Q: The target is a DUF4279 domain-containing protein from Paenibacillus, with the sequence: MKGKFTFLIRDEVLDFDDISERLRMKPESITRRGQSIKKGGELQAPYDIWSFDVLITKGAEPEEALNNLLDKLNQNCKQINSLIKQYKEVNISGYLRSDYGQMGLEISHVTMKKMVGLGLGLEIHILSYGGVITGDE

The starting minibinder is: EELKVKLEVIKPPEFGKGGLILQITVKLDFSDDEEEEEIEEVEVEEDEDIEIEIEKTDNELIIKIKVNGKLIVILKVTLDKNGLKIYFKIIKIN

A: Every structure and outcome here is computed, so each is a plausible prediction that no measurement has confirmed.

Q: The first step makes G19A and I24L in the binder. Gly19, in a loop, grazes the target's Val132, while Ile24, on strand 2, pairs backbones with the target's Ile126. What happens?

A: The score does not separate the two designs, so the start remains the incumbent. Ala19 rests against the target's Gly130 and Leu24 adds packing on its Ile126, without evident benefit.

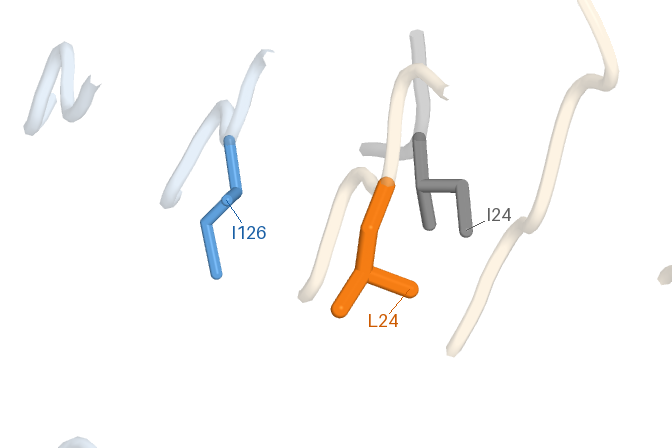
I24L beside the target's Ile126, with the old side chain gray, the new one orange and the target blue. Only one of the repeated predictions is pictured each time, with dashes for its possible hydrogen bonds; a bond that most other predictions lack is treated as absent in the text.

Q: What about V26R with K92E? Val26, on strand 2, shares a backbone hydrogen bond with the target's Ile124, and loop residue Lys92 lies against the target's Thr134.

A: The predicted effect is negative, and both are dropped. The variant cannot be placed reliably, so its contacts are unknown. Arginine may be too long and charged for this nonpolar site, though K92E could also contribute.

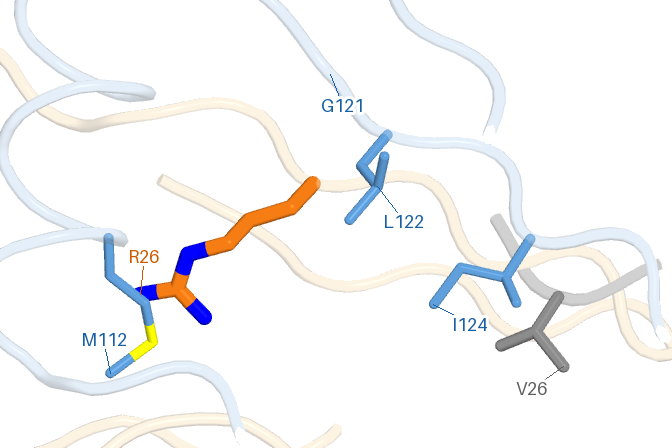
V26R, overlaid on the earlier design's pose, with the target's Met112, Gly121, Leu122 and Ile124.

Q: And E37H with G83Y? Glu37, on strand 3, hydrogen-bonds to the target's His109, while loop residue Gly83 skims the target's Ile107, Ser108, His109 and Met112.

A: Computed binding holds steady, and the incumbent stays. His37 has no lasting target contact and Tyr83 only brushes the surface, so the added ring apparently finds nothing to fill.

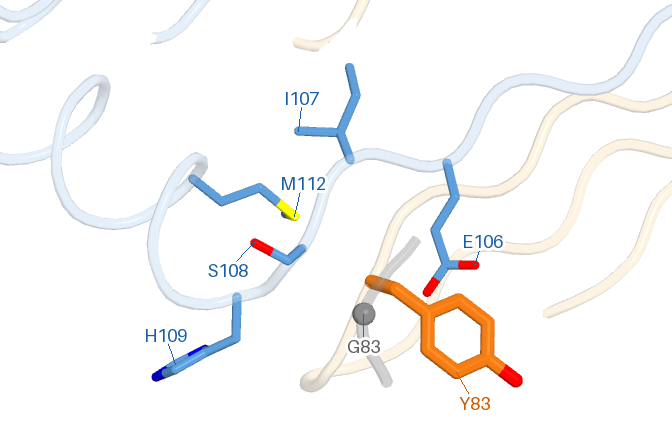
G83Y with the target's Glu106, Ile107, Ser108, His109 and Met112.

Q: Next come V26L and D32F. Val26 pairs with the target's Ile124, and loop residue Asp32 just reaches the target's Val116.

A: Computed binding goes up, making this the incumbent. Leu26 keeps the backbone bond, and Phe32 lies against the target's helix at Lys113 and Val116. The binder's Leu28 also gains contact with the target's Ile124, and its Tyr87 with the target's Gln102 and Met103. Better nonpolar packing is a plausible reason, but neither substitution can be credited alone.

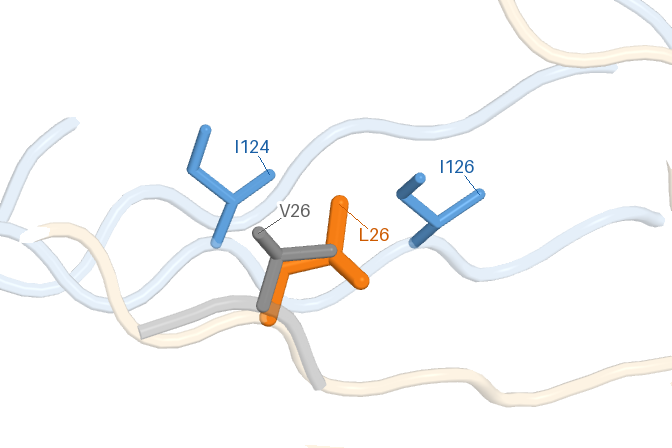
V26L with the target's Ile124 and Ile126.

Q: What does P13V do? Pro13 sits in a binder loop with no persistent target contact.

A: It is superior by the score and is carried forward. Val13 makes no steady contact either. The binder's Thr25 gains packing on the target's Glu123, while Tyr87 loses its recent contacts. These shifts do not explain the gain.

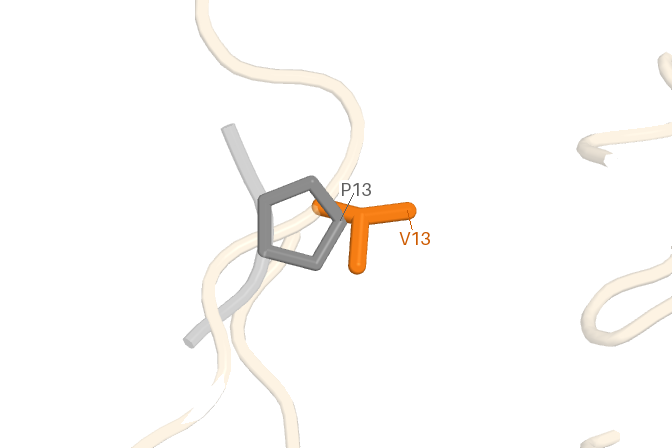
P13V, with no target residue near enough to draw.

Q: How about E1M and L20D? Glu1, on strand 1, has no regular target partner, while loop residue Leu20 leans on the target's Leu127 and Tyr129.

A: The predicted effect is positive, and both are kept. Met1 settles against the target's His109 and Met112. Asp20 only grazes the target's Ser128, and the binder's Ile21 replaces its Gln23 against the target's Leu127. Methionine's flexible, nonpolar chain probably suits the helix, although this step does not isolate it.

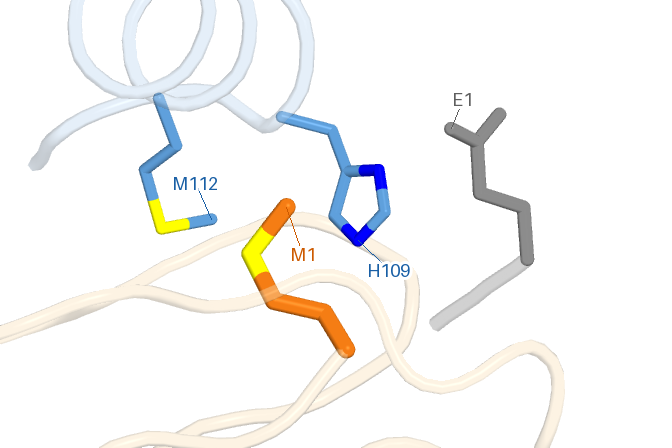
E1M with the target's His109 and Met112, the old binder overlaid on the new pose.

Q: Then L26I with F32D? Leu26 pairs with the target's Ile124, and Phe32 covers the target's Lys113 and Val116.

A: This is level by the score, so neither is adopted. Ile26 adds packing on Ile124, Asp32 forms a salt bridge with Lys113, and the binder's Met1 reaches Val116. Charge pairing may make up for the lost ring.

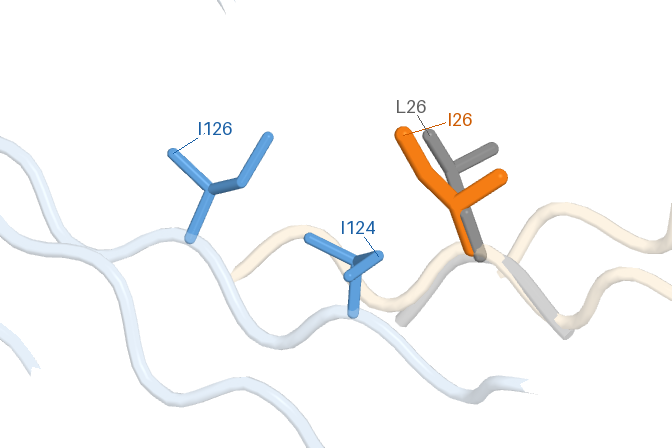
L26I beside the target's Ile124 and Ile126.

Q: I24L now comes with I86E. Ile24 pairs with the target's Ile126, and Ile86, on strand 8, meets the target's Leu105 through both backbone bonding and packing. What follows?

A: Computed binding goes down sharply, and the incumbent stands. Leu24 keeps its backbone bond, but Glu86 leaves Leu105 and barely reaches the target's His109. The binder shifts, and its Met1 and Leu79 come off the target's Met112. Since I24L is tolerated in the first step, the likely cause is a charge placed in a hydrophobic contact.

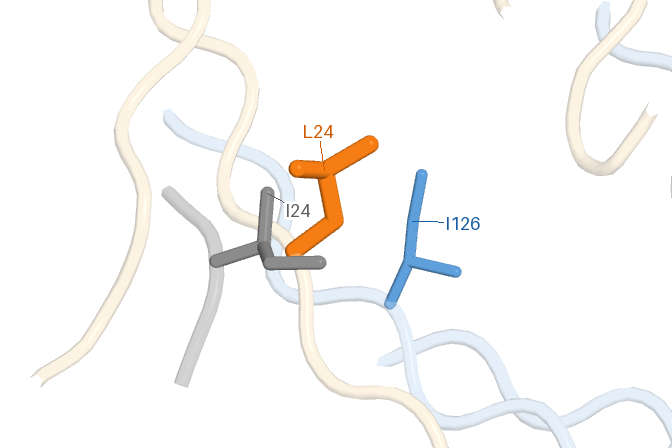
I24L with the target's Ile126.

Q: What of F88W and I90R, both on strand 8? Phe88 pairs with the target's Met103 and packs against it and Ile126. Ile90 pairs with and rests on the target's Gly101.

A: The predicted effect is neutral, and neither is kept. Trp88 retains those contacts and adds the target's Gly104. Arg90 trades Gly101 for a hydrogen bond to the target's Ser128 backbone and contact with its Gly130. Gains and losses may cancel.

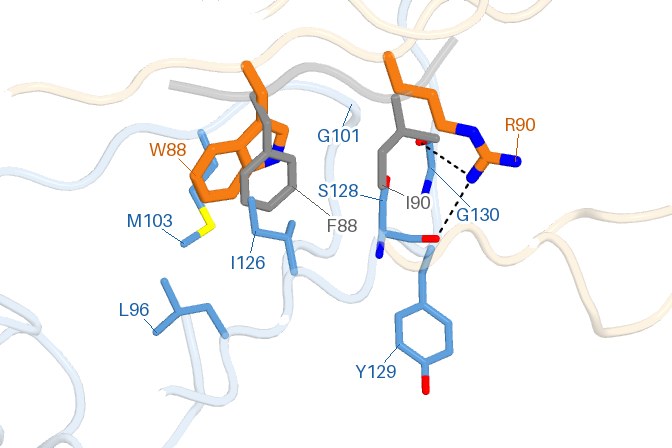
F88W and I90R with target residues including Gly101, Met103, Ile126, Ser128 and Gly130.

Q: And T25L with I90H? Thr25, on strand 2, touches and hydrogen-bonds to the target's His125, while Ile90 pairs with the target's Gly101.

A: Computed binding is about unchanged, leaving the incumbent in place. Leu25 keeps the packing but has no hydroxyl for the hydrogen bond. His90 adds bonds to the target's Ser128 and Val132, while some packing on the target's His109, Lys113 and Leu127 disappears elsewhere, perhaps offsetting them.

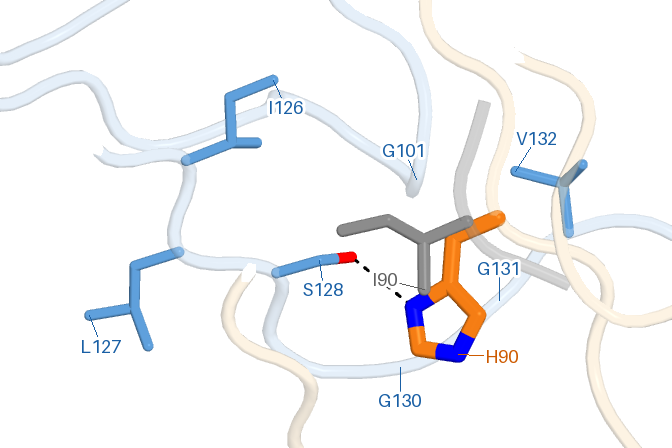
I90H with target residues including Gly101, Ser128, Gly130, Gly131 and Val132.

Q: L22G and Q23Y are neighbors on strand 2. Leu22 pairs backbones with the target's Ser128, and Gln23 lightly touches the target's Ile126 and Leu127. How do they fare?

A: The variant is inferior by the score and is set aside. Gly22 keeps the pairing, and Tyr23 hydrogen-bonds to the target's His125 and lies against it and Leu127. However, the binder's Met1 loses the target's helix, and its Lys27 loses the target's Glu123. Flexible glycine may loosen the strand.

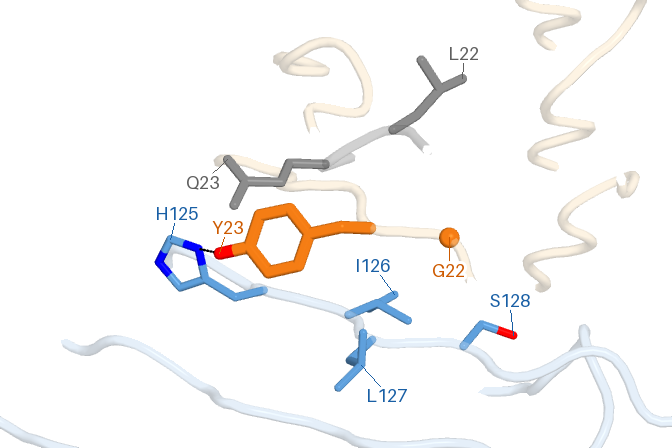
L22G and Q23Y with the target's His125 through Ser128, the old binder overlaid on the new pose.

Q: What about K81Q and I90T? Loop residue Lys81 grazes the target's His109, and Ile90 sits on the target's Gly101.

A: There is no clear difference by the score, so the incumbent holds. Gln81 stays marginal, while Thr90 keeps the pairing and adds a hydrogen bond to the Gly101 backbone. Position 90 seems to accept varied side chains.

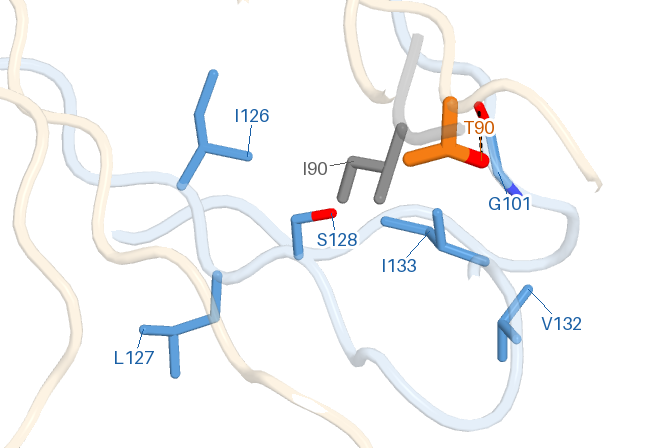
I90T with target residues including Gly101, Ser128 and Val132.

Q: Now F32E and E37D. Phe32 lies on the target's Lys113 and Val116, and Glu37 hydrogen-bonds to the target's His109.

A: Computed binding goes up, and this becomes the incumbent. Glu32 still contacts Val116, and Asp37 both bonds to and packs against His109. The binder's Met1 exchanges His109 for Val116. The shorter acid may fit the histidine better, and Glu32 may complement the positive Lys113, but their shares cannot be separated.

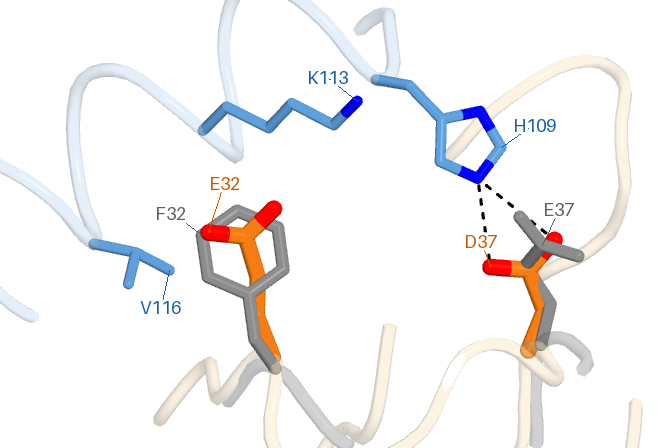
F32E and E37D with the target's His109, Lys113 and Val116.

Q: I21V and N82K both fall in loops. Ile21 skims the target's Ser128, and Asn82 the target's His109. What is the result?

A: The predicted effect is negligible, and neither is retained. Both new residues touch the target only faintly, which probably explains it, although the binder's Asp37 loses its packing on His109.

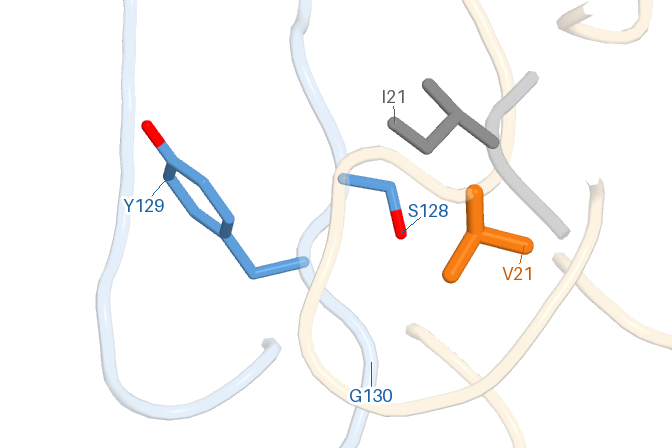
I21V with the target's Ser128, Tyr129 and Gly130.

Q: What happens with L26I and E32K? Leu26 pairs with the target's Ile124, and Glu32 rests on the target's Val116.

A: Computed binding goes down, so the incumbent stays. Ile26 keeps the backbone bond, but Lys32 hardly reaches Val116. Because L26I is tolerated alongside Asp32, lysine is the likelier cause, possibly through repulsion from the target's Lys113.

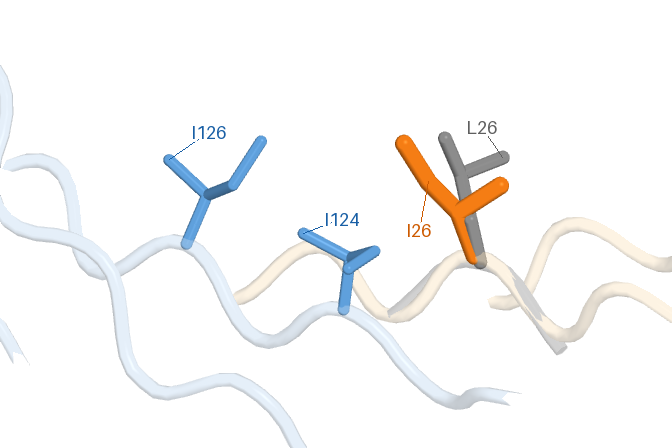
L26I with the target's Ile124 and Ile126.

Q: And L28I with D37Q? Leu28, on strand 2, pairs with and packs against the target's Leu122, while Asp37 engages the target's His109.

A: The predicted effect is strongly negative, and both are discarded. Ile28 keeps the backbone bond but loses the packing, and Gln37 only grazes His109. The binder's Leu84 also comes off the target's Met112. Branching near the backbone may fit poorly at 28, and glutamine lacks aspartate's charge. Histidine is tolerated at 37 earlier, so losing the acid may not be the whole explanation.

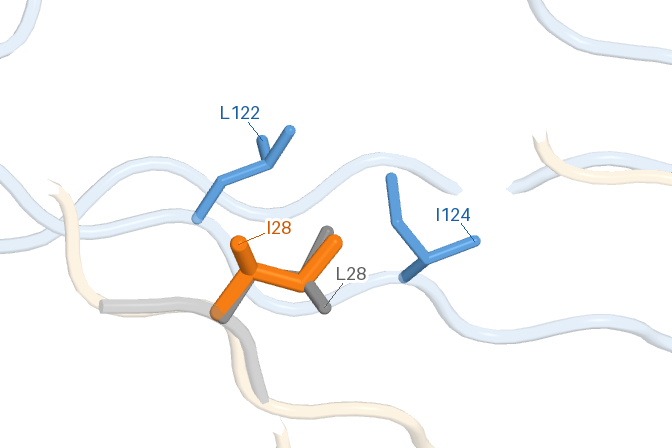
L28I with the target's Leu122 and Ile124.

Q: How about M1S and F88V? Met1 lies across the target's Met112, Lys113 and Val116, and Phe88 contacts the target's Met103 and Ile126.

A: By the score this is inferior, and the incumbent remains. Ser1 gives up that packing for a hydrogen bond to the target's His109, against which the binder's Asp37 no longer packs. Val88 keeps the same partners. Both side chains are smaller, so less buried nonpolar surface is a likely reason.

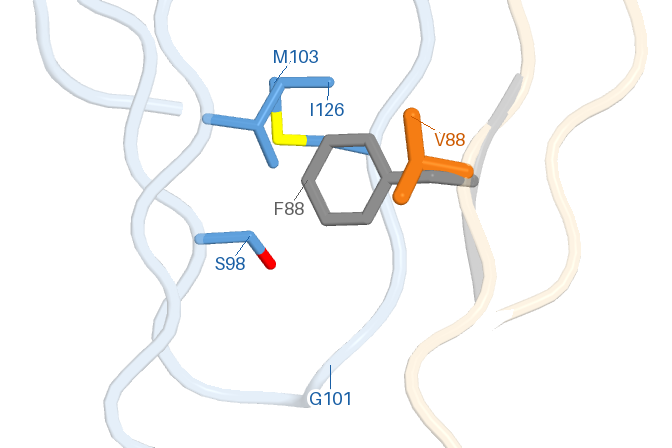
F88V with the target's Ser98, Gly101, Met103 and Ile126.

Q: Which design is best overall?

A: The one carrying E1M, P13V, L20D, V26L, D32E and E37D. It is far superior to the start by the score, and its interface is predicted with confidence. Its sequence is: MELKVKLEVIKPVEFGKGGDILQITLKLDFSEDEEEDEIEEVEVEEDEDIEIEIEKTDNELIIKIKVNGKLIVILKVTLDKNGLKIYFKIIKIN

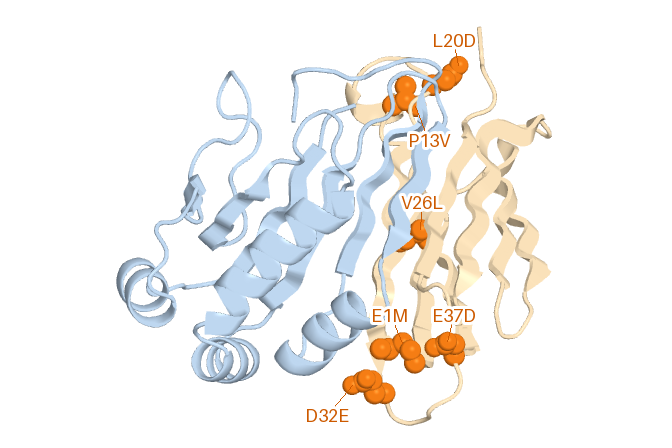
The whole final complex, target pale blue and binder pale orange, with side chains that differ from the start as orange spheres.

Q: So what does this target want from a binder?

A: The predictions favor backbone pairing along two target strands. Binder positions 22, 24, 26 and 28 pair with the target's Ser128, Ile126, Ile124 and Leu122, while 84, 86, 88 and 90 pair with its Ile107, Leu105, Met103 and Gly101. Nonpolar side chains suit these strands, notably leucine at 26 and 28, isoleucine at 86 and a large aromatic at 88, though 90 also accepts polar residues.

Against the target's helix, the favored design places Met1, Phe30 and Leu79 on the target's Met112, a short acid at 37 by its His109, and glutamate at 32 by its Val116.

The warnings come from paired substitutions and are therefore tentative: the predictions disfavor charge at 26 or 86, lysine at 32, glycine at 22, L28I together with D37Q, and shrinking both 1 and 88.